The target is the bacterial ethanolamine utilization protein EutN.

Target sequence: MNSSVAIIKEIPLDGTKKGLIAVSKVDAPYGEGSDSVASIGISLSGDAKSPEWKVHIPLGNIDDVIAALQLIK

Starting antibody Fv, with heavy chain (HC) and light chain (LC) each numbered sequentially: VH: EVQLVESGAEVKKPGSSVKVSCMASGGTFKNFALSWVRQAPGQGLEWMGGIIRVLDKINYAQKFQGRVTITADASTSTVYMELSSLRSEDTAVYYCARRYDEDGEVVDIFVMNVWGQGTTVTVSS VL: QSALTQPASLSGSPGQSITISCSGSSSDVDLYIDSSWYQQHPGKAPKLIIYDDSKRPSGVSDRLSGSKSGTTASLTISGLQAEDEADYYCSSLLLNNIIVFGGGTKLTVL

Predicted structure:
Amino acid sequence: MNSSVAIIKEIPLDGTKKGLIAVSKVDAPYGEGSDSVASIGISLSGDAKSPEWKVHIPLGNIDDVIAALQLIK
Amino acid sequence: EVQLVESGAEVKKPGSSVKVSCMASGGTFKNFALSWVRQAPGQGLEWMGGIIRVLDKINYAQKFQGRVTITADASTSTVYMELSSLRSEDTAVYYCARRYDEDGEVVDIFVMNVWGQGTTVTVSS
Amino acid sequence: QSALTQPASLSGSPGQSITISCSGSSSDVDLYIDSSWYQQHPGKAPKLIIYDDSKRPSGVSDRLSGSKSGTTASLTISGLQAEDEADYYCSSLLLNNIIVFGGGTKLTVL
């Protein structure tokens, strides 16, 4: 498997001692030839490489997700 | 063991350009992010710009936009910073800095735990 | 000049605790994502001492601690020692992917 993960930013998770939100770019997330995605992971342990939860967001959806999040602020 | 090794000190005249190199020695030079930070004598740290290679993204601080160019050469594990139209206020130590993580997965440009030794650039009339 | 405001200097006696503040512009609290702190001794490159608001890199003393509330980050040094005399810089990543440094605080240990 030649999947490649680059953790672009780790954000401290509010309300926890060491939790974090990991925002990553993932190449070949579903095997060779699959399109890259953004990944948002939640780690309670502080290990961004082993999140308890994560979601994959197609790169073409990122602007819409950003806009929606801005409505909640 | 990971090091960033910068090019040697430079003395320049006003109006000229300088190009400082920053070479990764030891460790991994893949999916990287690297910043250039300068410090004038007796002054604070000033972020100039940085590159996030895996995103093909280069950002510059507004103060340096139009005068600074950051480039990278993966075959030599080297990043370059070129500053043009030099003036006396550009006299400073120029650092390169990056995040290093043993498995190379964290490419966070903001967390700079590895620093070059600094390159002194003197601009004198 | 700097979007992050630090006191220019602070002093303390050996054994005391001191806190260095770092405040972002109050006009837009949403610009600042997180904070880090750097220690710099004369003639040396900066050294990362706090990242992700409160984490210490390996090899950094547990006498140093960081916290953040709103747009204000704080570095606390307990049990002051002579080697803590240095310049201290906070830094933040902004939403437009720009990194800023505070103006620096010169800490003197008397």

Every structure and outcome here is a computed view of the interface, and none comes from the bench.

Design 1 changes the binder by HC p.Phe32Tyr/p.Ile52Phe, and what follows for predicted binding is severe impairment. Neither original residue, in CDR-H1 and CDR-H2 respectively, touches the target steadily, yet the variant cannot be docked with confidence. The larger side chains may disturb the loops, but the contacts offer no explanation.

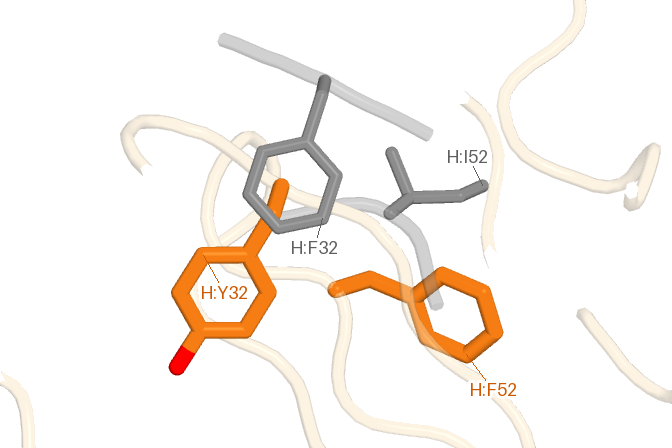
HC p.Phe32Tyr/p.Ile52Phe, with no target residue near enough to draw; close-ups show old side chains in gray, new ones in orange and target residues in blue. These views use one predicted model apiece and draw its polar contacts as dashes; the text counts only contacts that most of the models share.

After HC p.Val54Ile/LC p.Asp34Ser, design 2 is expected to bind far more loosely. In the parent sequence, HC Val54 in CDR-H2 rests against target Ala6 and makes a backbone hydrogen bond to target Lys25, while LC Asp34 in CDR-L1 forms a salt bridge with target Lys9. The variant has no reliable binding mode. Serine cannot supply the lost charge and isoleucine adds bulk, so either edit could be responsible.

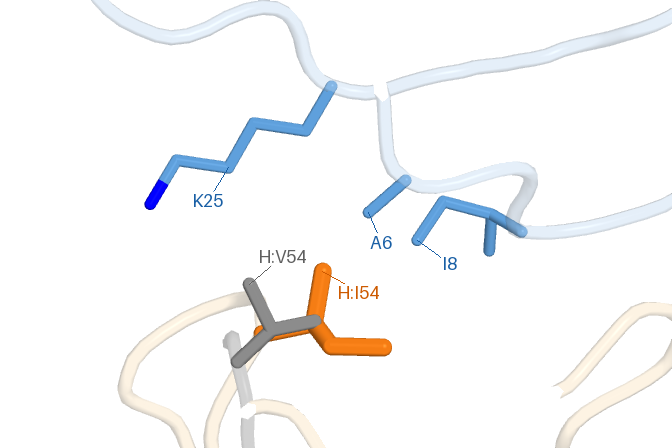
HC p.Val54Ile beside target Ala6, Ile8 and Lys25.

In design 3, HC p.Asp101Tyr sharply reduces predicted binding. HC Asp101 in CDR-H3 forms a salt bridge with Lys49, on a target loop, and with tyrosine in its place the complex becomes uncertain. A large neutral ring is probably a poor substitute for a compact carboxylate beside this lysine.

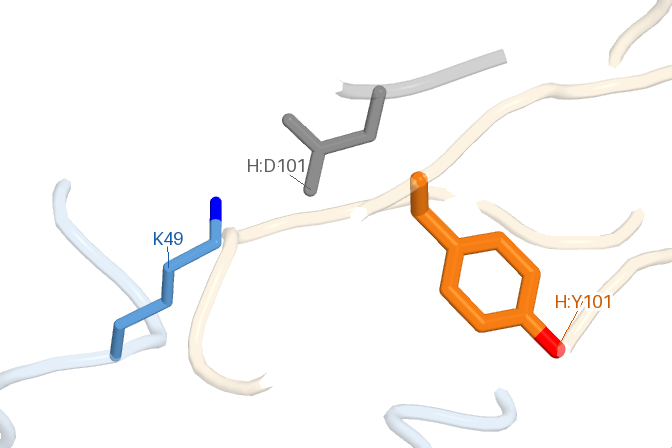
HC p.Asp101Tyr laid onto the parent's pose, near target Lys49.

Design 4, the HC p.Glu105Ile variant, shows improved binding in the model. The original CDR-H3 glutamate lies against target Lys49 without a salt bridge, and its backbone hydrogen-bonds to that of target Ile7. Isoleucine keeps both interactions and adds packing against Ile7, which suggests that a greasy side chain makes better use of this strand surface. Nearby, HC Val107 shifts from target Ala6 to Ile8, and HC Asp103 loses its packing on target Lys49. Design 4 becomes the parent sequence.

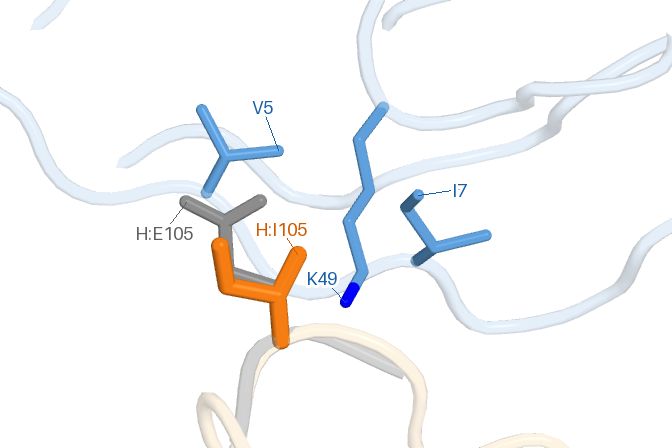
HC p.Glu105Ile among target Val5, Ile7 and Lys49.

In terms of predicted binding, HC p.Asp108Glu leaves design 5 on par with the parent sequence. Both acids at this CDR-H3 position pack against target Lys9, form a salt bridge with it and hydrogen-bond to the backbone of target Glu10. The longer one also comes near Glu10's like charge, and both it and HC Val107 lose touch with target Ile8. Extra reach seems to offer little when aspartate is already well engaged, and the edit is not kept.

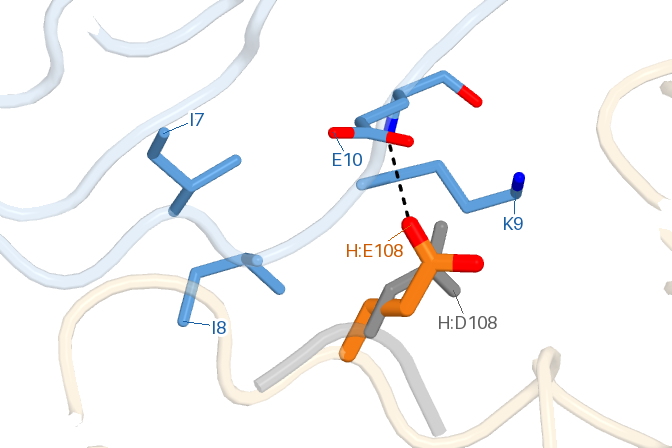
HC p.Asp108Glu along target Ile7, Ile8, Lys9 and Glu10.

Design 6 carries HC p.Lys30Arg/p.Ile105Asp, and the computed result is a large loss relative to the parent sequence. HC position 30, in CDR-H1, has no lasting target contact as either residue. HC Asp105 keeps the backbone bond and gains a salt bridge with target Lys49, but gives up side-chain packing on target Ile7. The bridge from HC Asp101 to Lys49 disappears, as does the contact of HC Phe110 with target Lys9. The new ion pair appears merely to replace an old one.

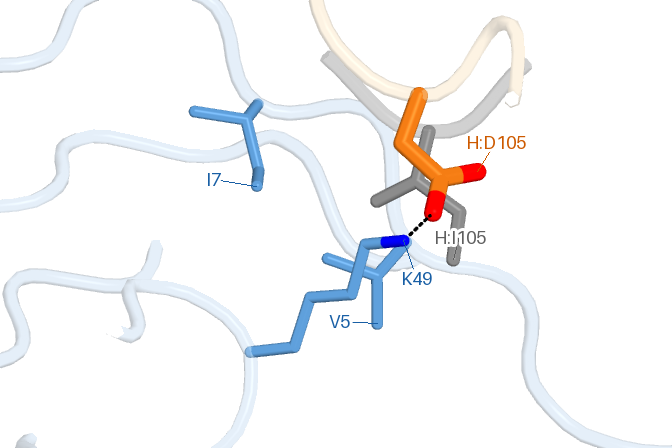
HC p.Ile105Asp beside target Val5, Ile7 and Lys49.

Design 7 introduces LC p.Asp34Glu, and predicted binding is badly impaired. Glutamate retains the salt bridge with target Lys9 and packs against it, but loses aspartate's contact with target Pro12, while HC Phe110 comes off Lys9. With the charge unchanged, the likely problem is fit: one more methylene may crowd the residues around this lysine.

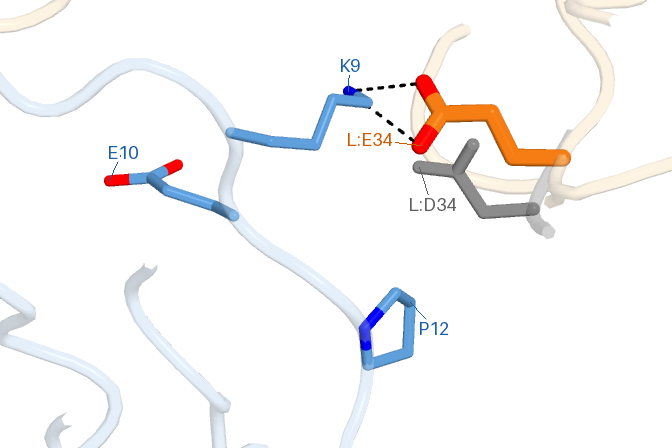
LC p.Asp34Glu with target Lys9, Glu10 and Pro12.

After HC p.Ile105Asp alone, design 8 is expected to bind much more loosely. The backbone bond to target Ile7 and the packing on target Lys49 survive, but side-chain packing on Ile7 is lost and no salt bridge forms. This edit is enough to account for a loss like that in design 6. Together with the original glutamate, it suggests that the position prefers hydrophobic contact to negative charge.

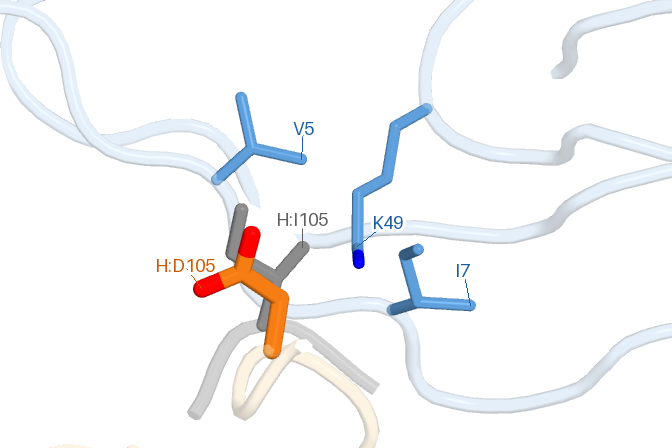
HC p.Ile105Asp on its own, beside target Val5, Ile7 and Lys49.

In design 9, LC p.Asp52His/p.Asp53Tyr boosts predicted binding. In the parent sequence, LC Asp52 in CDR-L2 sits near the like charge of target Glu10, whereas histidine hydrogen-bonds to Glu10 and packs against both it and target Pro12. LC Tyr53 only grazes Pro12, on which the aspartate had rested. HC Arg99 gains a salt bridge with Glu10, and LC Asp34 takes up packing on target Lys9 as HC Asp108 and Phe110 lose theirs. Relief of repulsion around Glu10 is a plausible reason, though the two edits share the credit. Design 9 becomes the parent sequence.

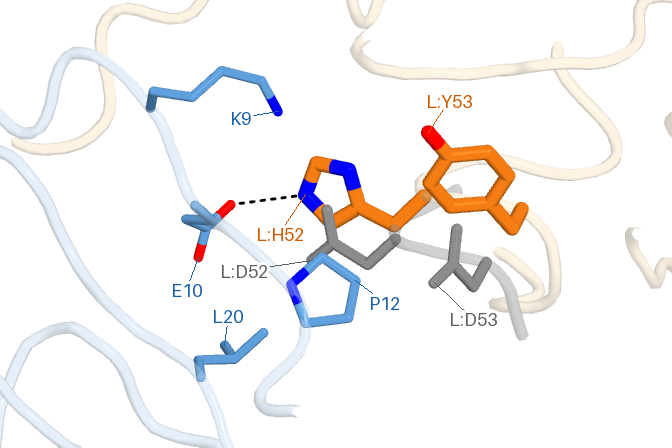
LC p.Asp52His/p.Asp53Tyr near target Lys9, Glu10, Pro12 and Leu20.

Design 10, the HC p.Val54Ala variant, shows essentially unchanged binding in the model. Alanine keeps the backbone hydrogen bond to target Lys25 but no longer reaches target Ala6, which HC Val107 now covers. The valine side chain therefore looks dispensable, although the parent sequence retains it.

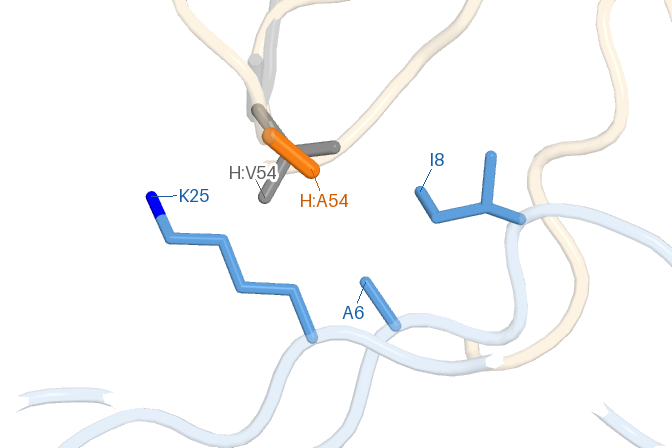
HC p.Val54Ala beside target Ala6, Ile8 and Lys25.

HC p.Val106Thr/LC p.His52Asp makes design 11 inferior to the parent sequence in predicted binding. HC Val106 in CDR-H3 packs against target Ile7, while the more polar threonine only brushes Ile7 and Glu10. LC Asp52 forms a salt bridge with target Lys9 but gives up histidine's contacts with target Glu10 and Pro12. Despite some new packing by HC Asp103 and Asp108, three salt bridges vanish: HC Arg99 to target Glu10, and HC Asp101 and Asp103 to target Lys49. Either edit could contribute.

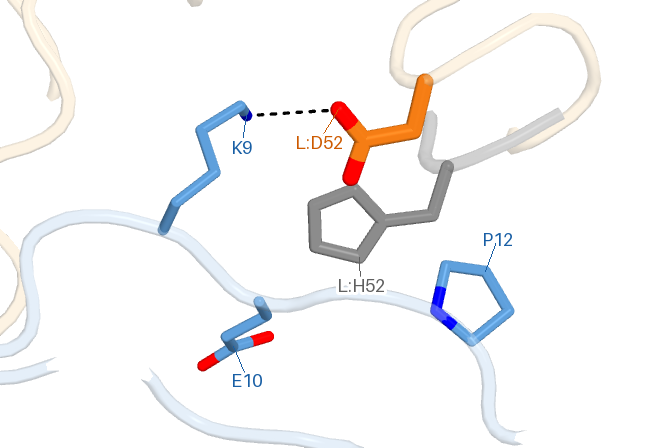
LC p.His52Asp with target Lys9, Glu10 and Pro12.

Design 12 carries HC p.Asp101Gln/p.Val106Ile, and the computed result is a loss relative to the parent sequence. HC Ile106 keeps valine's contact with target Ile7 and extends to target Glu10 and Lys49, but neutral HC Gln101 hardly meets Lys49, where aspartate made a salt bridge. The missing charge is a likely cost, consistent with design 3, though the isoleucine's own effect is not separated.

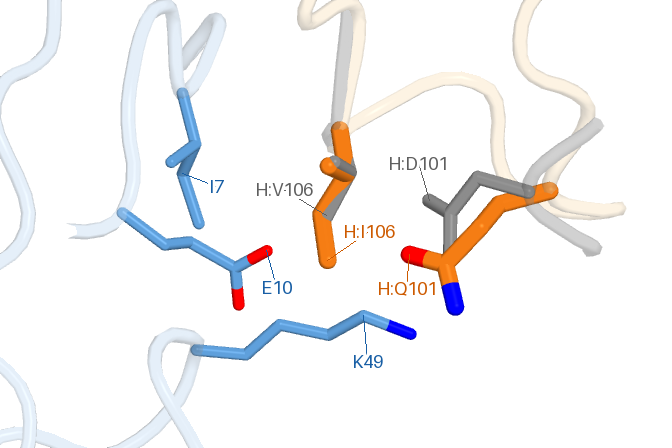
HC p.Asp101Gln/p.Val106Ile near target Ile7, Glu10 and Lys49.

Design 13 changes the binder by HC p.Asp101Tyr/LC p.His52Arg, and severe impairment of binding is predicted. The edits replace one partner of target Lys49 and one of target Glu10, and no dependable complex emerges. Arginine could in principle pair with Glu10, but the tyrosine had the same effect alone in design 3, so little can be learned about it here.

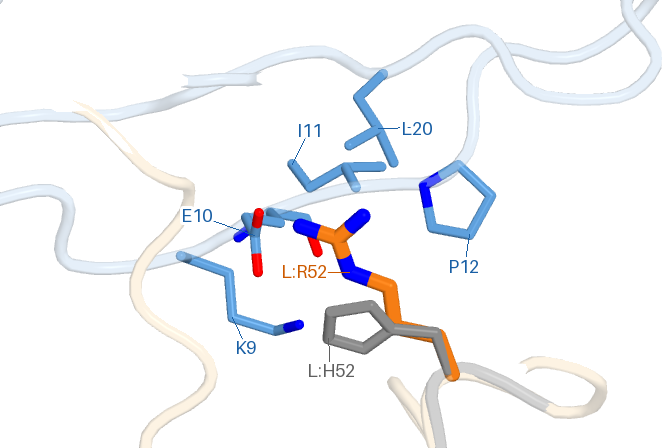
LC p.His52Arg laid onto the parent's pose, near target Lys9, Glu10 and Pro12.

After HC p.Asp103Gly, design 14 is expected to bind more loosely. HC Asp103 is the second CDR-H3 acid paired with target Lys49, and glycine makes no persistent contact. HC Asp108 regains packing on target Lys9, evidently without making up the difference. The lost salt bridge probably matters, and glycine may also loosen the loop.

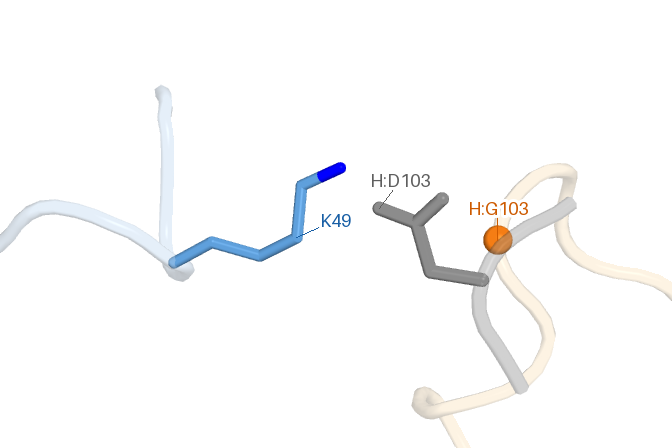
HC p.Asp103Gly beside target Lys49.

In design 15, LC p.Asp34Trp/p.Leu93Tyr reduces predicted binding. Tryptophan spreads across target Lys9, Glu10 and Ile11 but cannot make aspartate's salt bridge with Lys9. LC Tyr93 in CDR-L3 packs against Lys9 as leucine did. LC Tyr53 settles onto target Pro12 and HC Asp108 moves clear of Glu10's charge, but LC His52 loses its hydrogen bond to Glu10. For this pair of edits, broader packing seems not to repay the lost polar interactions.

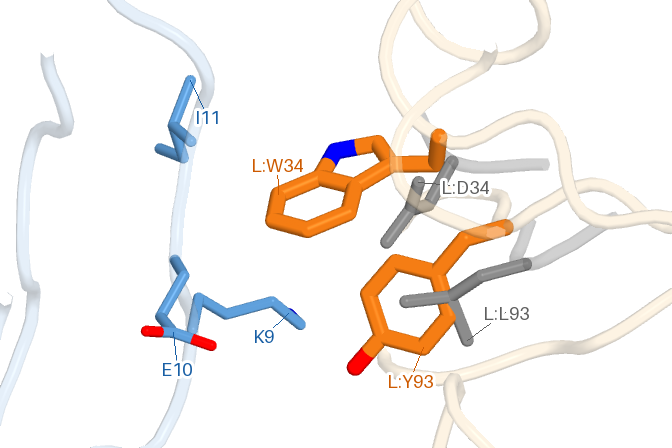
LC p.Asp34Trp/p.Leu93Tyr with target Lys9, Glu10 and Ile11.

Design 16, the HC p.Asp108Glu variant, shows improved binding in the model. In the present parent sequence, HC Asp108 has only an unfavorable proximity to target Glu10. Glutamate remains near that charge but packs against target Ile8 and Lys9 and restores the salt bridge with Lys9. The hydrogen bond from LC His52 moves from the side chain of Glu10 to its backbone. The same edit was neutral in design 5, where aspartate still held these contacts, so the extra length apparently pays only after the CDR-L2 edits have rearranged the site. The edit is kept.

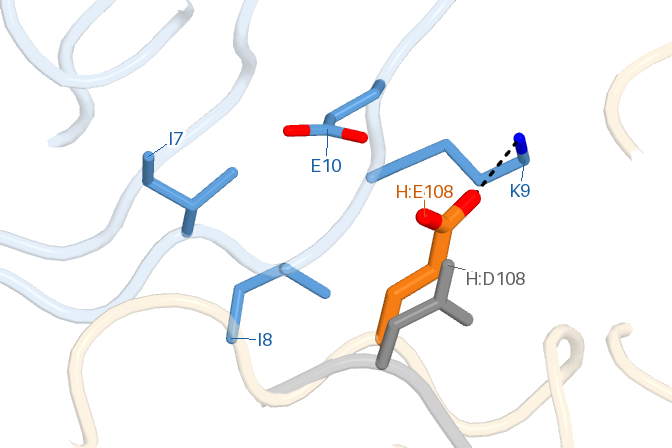
HC p.Asp108Glu along target Ile7, Ile8, Lys9 and Glu10.

Design 16 is the best overall, combining HC p.Glu105Ile/p.Asp108Glu with LC p.Asp52His/p.Asp53Tyr. Its interface is modelled with confidence, and it is predicted to bind far better than the starting antibody.

Final sequence: VH: EVQLVESGAEVKKPGSSVKVSCMASGGTFKNFALSWVRQAPGQGLEWMGGIIRVLDKINYAQKFQGRVTITADASTSTVYMELSSLRSEDTAVYYCARRYDEDGIVVEIFVMNVWGQGTTVTVSS VL: QSALTQPASLSGSPGQSITISCSGSSSDVDLYIDSSWYQQHPGKAPKLIIYHYSKRPSGVSDRLSGSKSGTTASLTISGLQAEDEADYYCSSLLLNNIIVFGGGTKLTVL

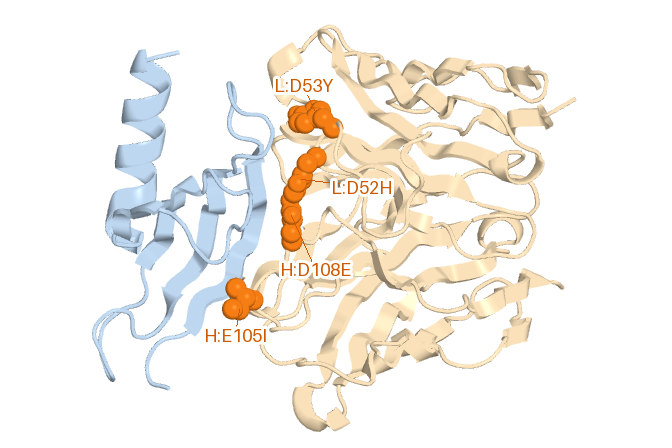
The final complex, with the target in pale blue, the binder in pale orange and side chains that differ from the start as orange spheres.

The predictions favor a binder that lays CDR-H3 along the target strand around Ile7, with backbone hydrogen bonds from HC positions 105 and 107. Hydrophobic side chains suit this stretch: HC Ile105 covers target Val5, Ile7 and Lys49, HC Val106 adds to the packing on Ile7, and HC Leu55 lies against target Ile8 and Lys25. HC position 54 accepts valine or alanine.

Around that core, the target's lysines favor acids of the proper length. Lys49 takes HC Asp101 and Asp103, and Lys9 takes a short aspartate at LC position 34 and, with the edited CDR-L2, a longer glutamate at HC position 108. LC Asp30 pairs with target Lys73, though it is never varied. Target Glu10 is best met by hydrogen-bonding or positive partners, here LC His52 and HC Arg99.

The predictions argue against an acid at HC position 105, against removing either acid that holds target Lys49, and against enlarging LC Asp34. On the evidence of paired edits only, they also discourage aspartate at LC position 52 and larger aromatics at HC positions 32 and 52.